Researcher: The target is a bacterial methylated-DNA--protein-cysteine methyltransferase.

Target sequence: MEERPPFEDAVVAVILATRPGDLMTYGEVASEAGYPGAARAVGTMLRKVPDLPWWRIISSTGRLLPHLQQEQAELLRTEGHRIVKGRVRLT

Starting minibinder: MSAREELLEAVRKLLSGEISYLWFVSKVNEVLKKHGISEELTKEVSKYADFTIEFAETGSRKSVEEFAEFARKHLN

Modeller: Every structure and every change in binding described here is predicted, not measured.

Researcher: The first round is Val25→Ile, in the binder's second helix, where the valine rests against the target's Phe7 and Ala41. What happens?

Modeller: The swap is expected to enhance affinity, and this design becomes the incumbent. Isoleucine keeps those partners and also reaches the target's Tyr35. Its extra carbon probably fills this hydrophobic patch more fully while preserving valine's branched shape.

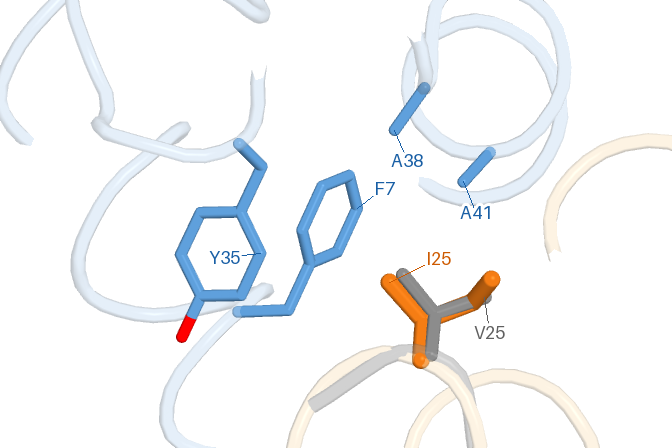
Val25→Ile, with the old side chain in gray, the new one in orange, and target residues Phe7, Tyr35, Ala38 and Ala41 in blue. Only one of the repeated predictions is pictured each time, with dashes for its possible hydrogen bonds; a bond that most other predictions lack is treated as absent in the text.

Researcher: Next is Leu22→Tyr + Thr42→Val. Leu22, in helix 2, contacts the target's Pro5, Phe7, Ala41 and Thr44, while Thr42, in helix 3, only grazes its Pro36.

Modeller: The pair is predicted to destabilize the complex strongly. Val42 stays peripheral. Tyr22 hydrogen-bonds to target Thr44 and reaches Met45 and Lys48, but leaves Ala41. Binder Tyr21 also loses Thr44, and binder Asp50 loses its salt bridge to target Arg40. The larger ring may disturb the fit, though the swaps' effects cannot be separated.

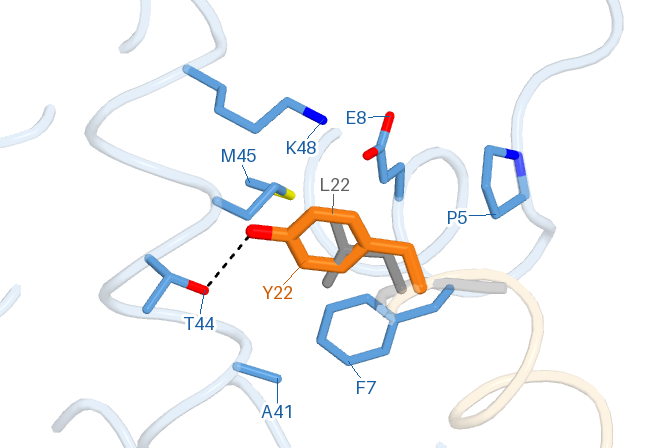
Leu22→Tyr among target residues including Pro5, Phe7, Thr44, Met45 and Lys48.

Researcher: What about Asp50→Gln? This helix 3 aspartate lies against the target's Gly37, Ala38 and Arg40, hydrogen-bonds to the backbone of Ala39, Arg40 and Ala41, and pairs with Arg40's charge.

Modeller: It is expected to reduce affinity sharply, and no reliable bound arrangement emerges. Those target residues begin a helix, where exposed backbone NH groups suit a carboxylate. Glutamine, neutral and longer, probably caps that helix poorly.

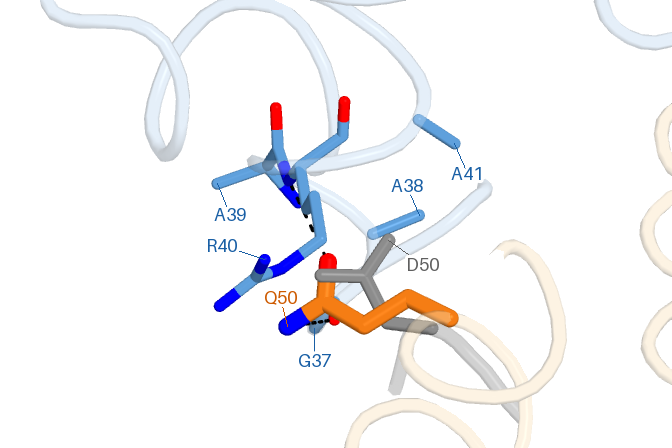
Asp50→Gln beside the target stretch from Gly37 to Ala41.

Researcher: And Asp50→Glu, which presents the same charge to that backbone and to target Arg40?

Modeller: This too is predicted to be strongly deleterious, with the binder's placement uncertain. Charge alone seems insufficient. Aspartate's shorter reach is probably what lines up the hydrogen bonds.

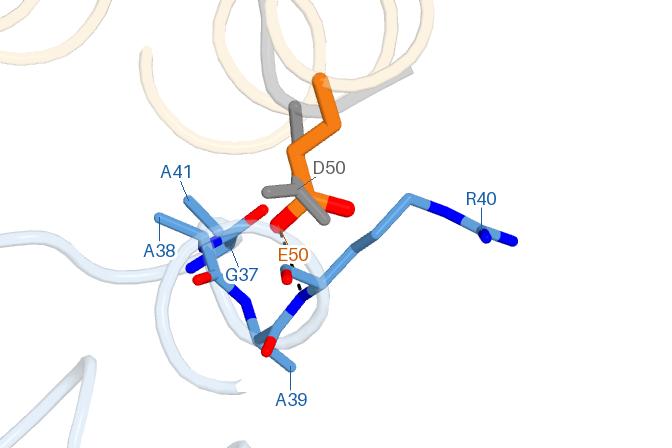
Asp50→Glu with target Gly37, Ala38, Ala39, Arg40 and Ala41.

Researcher: How does Leu22→Ser fare, replacing the leucine that meets target Pro5, Phe7, Ala41 and Thr44?

Modeller: It is predicted to destabilize the complex. Serine keeps Pro5 and hydrogen-bonds to target Glu8, but gives up the other partners, and binder Tyr21 loses Thr44. The polar contact apparently does not repay the lost hydrophobic packing.

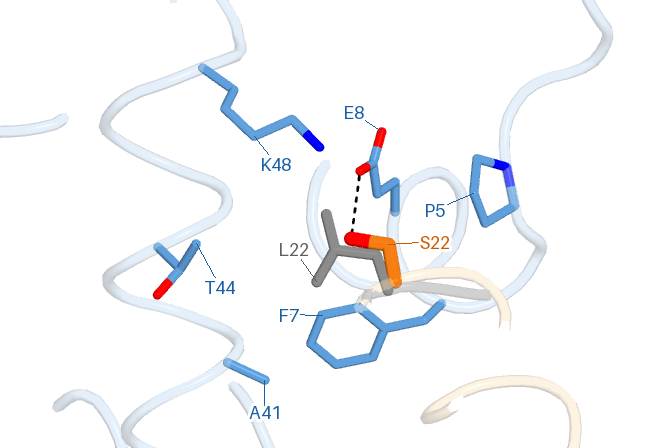
Leu22→Ser near target Pro5, Phe7, Glu8, Ala41 and Thr44.

Researcher: Now Ser46→Trp + Ile53→Ala, both in helix 3. The serine hydrogen-bonds to the backbone of target Pro36, and the isoleucine brushes target Arg40 and Thr44.

Modeller: Together they are predicted to be beneficial, and both join Ile25 in the incumbent. Trp46 trades the hydrogen bond for packing along the target's Tyr35, Gly37 and Ala38, while Ala53 settles against Arg40. Binder Leu22 loses Ala41, binder Lys47 loses Gly37, and Asp50's salt bridge goes. A broad ring covering the loop plausibly outweighs those losses, but neither swap is tested alone.

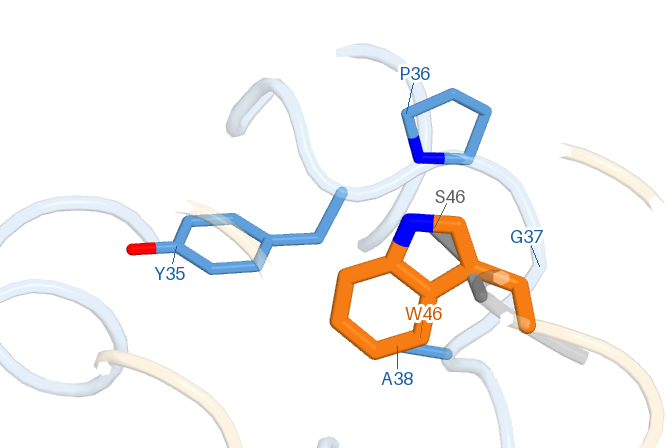
Ser46→Trp at the target loop of Tyr35, Pro36, Gly37 and Ala38.

Researcher: Then comes Trp23→Glu + Trp46→Phe. Trp23, in helix 2, covers the target's Glu3, Arg4, Pro5 and Pro6, and Trp46 covers its Tyr35, Gly37 and Ala38.

Modeller: This round is expected to reduce affinity greatly. Glu23 retains only Pro5, and Phe46 no longer reaches Ala38. Nearby, binder Leu22 changes partners, Ala53 leaves target Arg40, and binder Glu57 loses its salt bridge to target Arg47. Reduced aromatic coverage is a likely cause, with each site's share unknown.

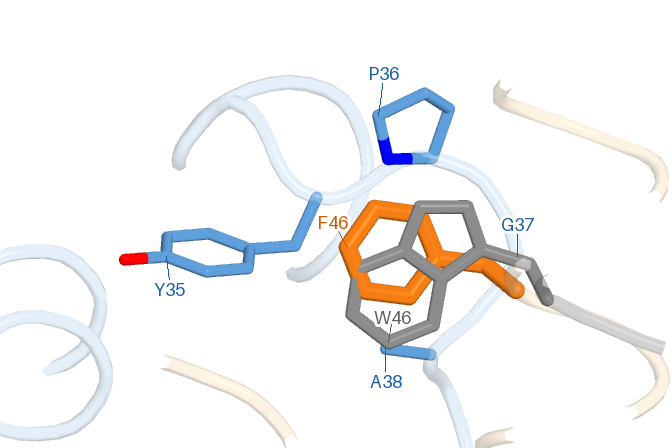
Trp46→Phe alongside target residues Tyr35 through Ala38.

Researcher: What of Ser26→Leu + Ala53→Trp? Ser26, in helix 2, touches target Pro6 and hydrogen-bonds to the backbone of Phe7. Ala53 sits against target Arg40.

Modeller: The combination is predicted to be highly deleterious, leaving no trustworthy pose from which to read contacts. Leucine's side chain cannot make serine's hydrogen bond, and either larger residue might crowd the interface.

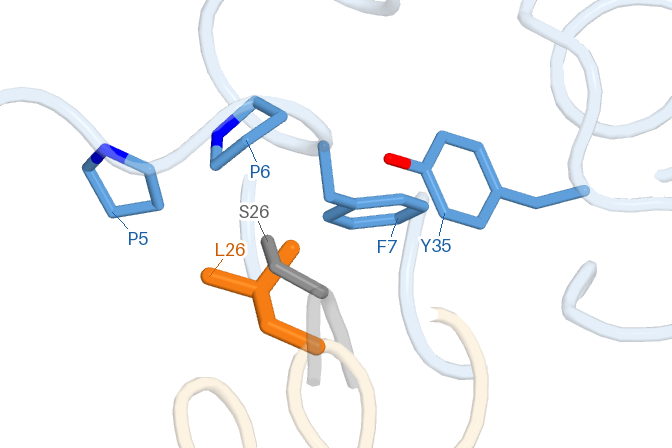
Ser26→Leu with target Pro5, Pro6, Phe7 and Tyr35.

Researcher: Suppose that alanine beside target Arg40 changes alone, as Ala53→Lys.

Modeller: That is predicted to destabilize the complex severely. Lysine does hydrogen-bond to target Thr44 and the Arg40 backbone, and binder Leu22 and Asp50 regain contacts. However, it puts a positive charge near target Arg47, and that repulsion probably outweighs the gains.

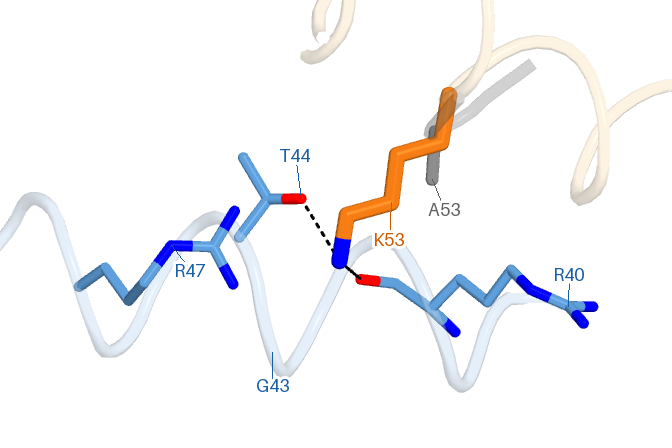
Ala53→Lys facing target Arg40, Gly43, Thr44 and Arg47.

Researcher: Next, Trp23→Asp + Phe51→Arg. The tryptophan spans target Glu3 to Pro6, while Phe51, in helix 3, makes only glancing contact with target Arg40.

Modeller: These swaps are expected to reduce affinity. Asp23 holds only Pro5, Arg51 remains marginal, and binder Glu57 loses its bridge to target Arg47. As in the earlier round at position 23, losing the tryptophan's flat surface is a plausible cause, though adding arginine near Arg40 could contribute.

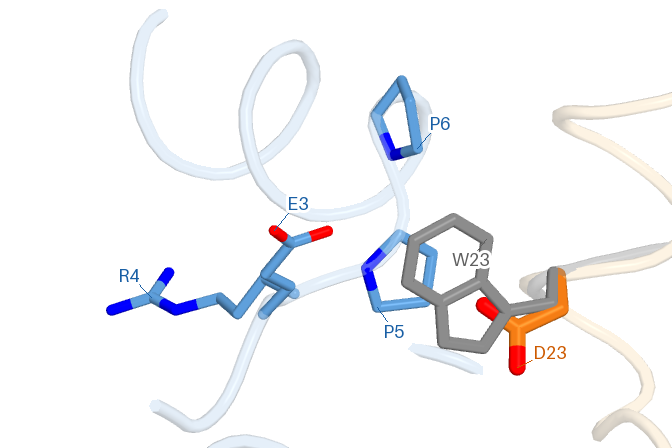
Trp23→Asp beside target Glu3, Arg4, Pro5 and Pro6.

Researcher: In the incumbent, Glu57 of helix 3 forms salt bridges with target Arg40 and Arg47. What does Glu57→Leu do?

Modeller: It is predicted to be neutral, so the incumbent keeps glutamate. Leucine leans on Arg47, and binder Asp50 picks up a salt bridge to Arg40. These may offset the lost ion pairs, which often contribute little when exposed to water.

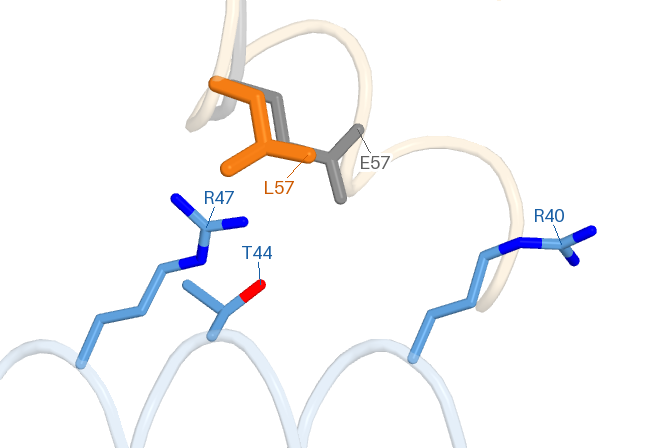
Glu57→Leu near target Arg40, Thr44 and Arg47.

Researcher: And Ser26→Phe, at the serine that meets target Pro6 and bonds to the Phe7 backbone?

Modeller: The swap is predicted to be deleterious. Phenylalanine still touches Pro6, but the hydrogen bond disappears. Binder Trp46 gains a bond to the backbone of target Pro36, apparently without making up the difference.

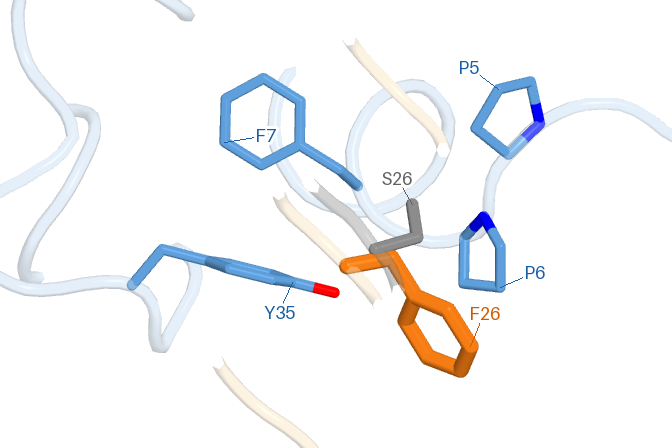
Ser26→Phe among target Pro5, Pro6, Phe7 and Tyr35.

Researcher: How about Ile25→Gln, where isoleucine nestles among target Phe7, Tyr35 and Ala41?

Modeller: It is expected to reduce affinity substantially, and the binder has no dependable placement. Burying an amide in that hydrophobic patch would probably cost its hydrogen bonds to water without replacing them.

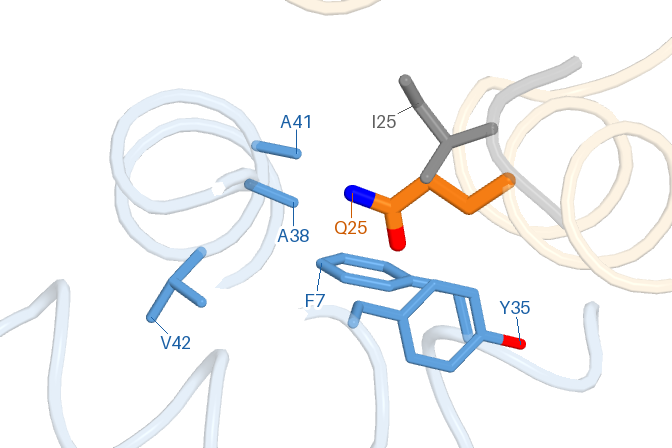
Ile25→Gln laid onto the earlier design's pose, with target Phe7, Tyr35, Ala38, Ala41 and Val42.

Researcher: Leu22 now contacts target Pro5, Phe7 and Met45. What follows from Leu22→Arg?

Modeller: Arginine is predicted to destabilize the complex greatly, with no convincing bound structure. A long, charged side chain probably suits these nonpolar partners poorly. Together with tyrosine and serine, it suggests a preference for a medium-sized hydrophobic residue.

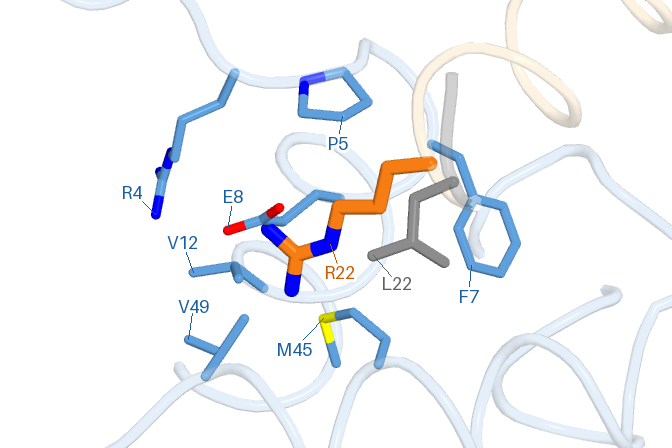
Leu22→Arg overlaid on the earlier design's pose, near target Pro5, Phe7, Glu8 and Met45.

Researcher: Consider Tyr21→Val + Ile25→Leu. Tyr21, in helix 2, rests on target Ala41, which Ile25 also contacts along with Phe7 and Tyr35.

Modeller: The pair is predicted to be strongly deleterious, and its contacts cannot be assigned reliably. Both replacements are hydrophobic, so shape may matter: valine lacks the ring's reach, and leucine branches differently from isoleucine. Either could be responsible.

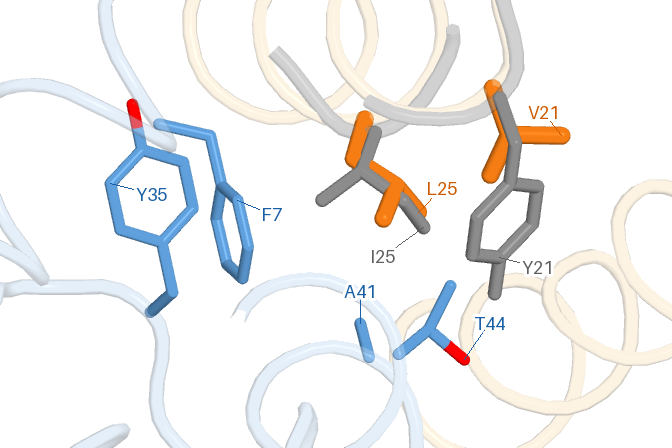
Tyr21→Val + Ile25→Leu with target Phe7, Tyr35, Ala41 and Thr44.

Researcher: What about Leu22→Arg + Glu57→Tyr? The leucine lies against target Pro5, Phe7 and Met45, and the glutamate pairs with target Arg40 and Arg47.

Modeller: This is expected to reduce affinity steeply, again without a credible pose. Arg22 alone behaves similarly and could account for the result. Tyrosine offers no rescue, but its own effect is unclear.

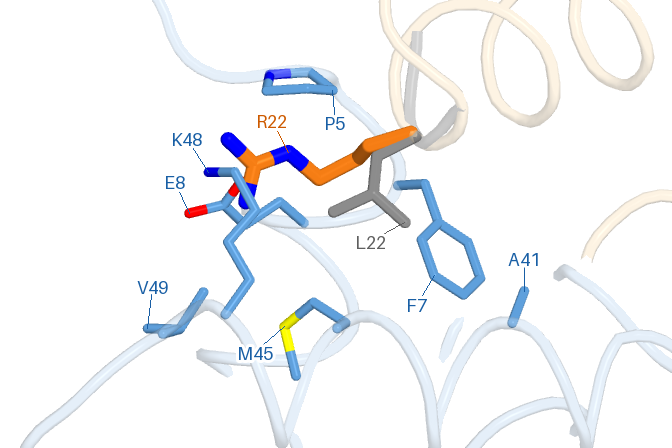
Leu22→Arg placed on the earlier design's pose, with target residues including Pro5, Phe7, Ala41 and Met45.

Researcher: Now Tyr21→Phe + Ala53→Ser, where the tyrosine touches target Ala41 and the alanine touches target Arg40.

Modeller: The pair is predicted to stabilize the complex, and both swaps enter the incumbent. Phe21 contacts target Thr44 as well as Ala41, while Ser53 only skims Arg40 and Thr44. Binder Leu22 gains target Glu8, and Glu57 hydrogen-bonds to Thr44. Dropping the hydroxyl may let the ring sit closer, although the credit cannot be divided.

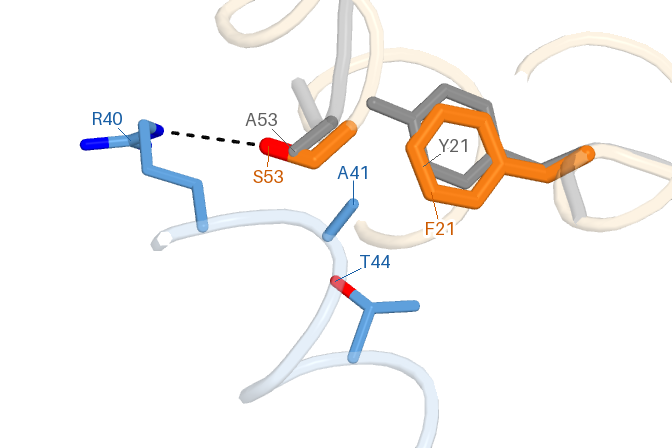
Tyr21→Phe + Ala53→Ser beside target Arg40, Ala41 and Thr44.

Researcher: On that incumbent, what does Ser26→Ile do? The serine still contacts target Pro6 and bonds to the Phe7 backbone.

Modeller: It is predicted to be severely deleterious, with no well-defined binding mode. Every replacement here removes the hydroxyl, a likely shared cost. Size alone cannot explain the pattern, since the larger phenylalanine incurs a milder predicted penalty.

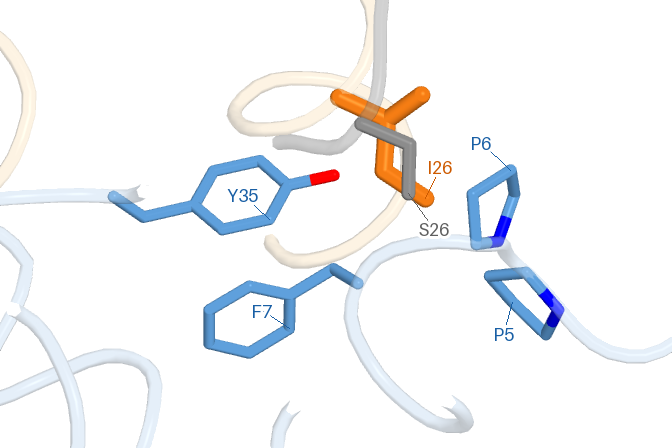
Ser26→Ile next to target Pro5, Pro6, Phe7 and Tyr35.

Researcher: Which design comes out best overall?

Modeller: The one carrying Tyr21→Phe + Val25→Ile + Ser46→Trp + Ile53→Ser. Together these swaps are expected to enhance affinity greatly over the start, and the interface is modelled with confidence.

Final sequence: MSAREELLEAVRKLLSGEISFLWFISKVNEVLKKHGISEELTKEVWKYADFTSEFAETGSRKSVEEFAEFARKHLN

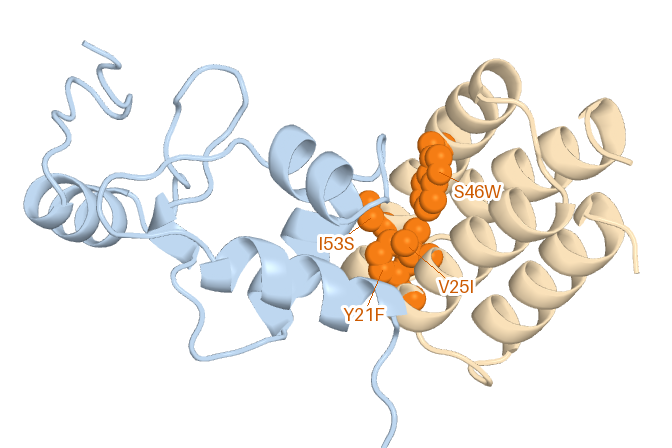
The whole final complex, with the target in pale blue, the binder in pale orange, and side chains that differ from the start as orange spheres.

Researcher: So what does this target want from a binder?

Modeller: The predictions favor close hydrophobic packing around short polar anchors to the target's backbone. The anchors are binder Asp50, at the helix beginning with target Ala39, and binder Ser26, at target Phe7. Binder Asn29 also bonds to the backbone, at target Gly34, but is never varied.

Around target Phe7, Tyr35 and Ala41, they favor binder Leu22 and Ile25. They also favor binder Phe21 against Ala41 and Thr44, Trp23 over Glu3 to Pro6, and Trp46 along the Tyr35 loop, though that evidence comes from paired swaps. Near target Arg40 and Arg47, binder position 53 accepts alanine or serine, and 57 accepts glutamate or leucine.

They argue against lengthening Asp50, replacing Ser26 with a hydrophobic residue, putting polar or charged side chains at 22 or 25, and bringing positive charge close to target Arg47.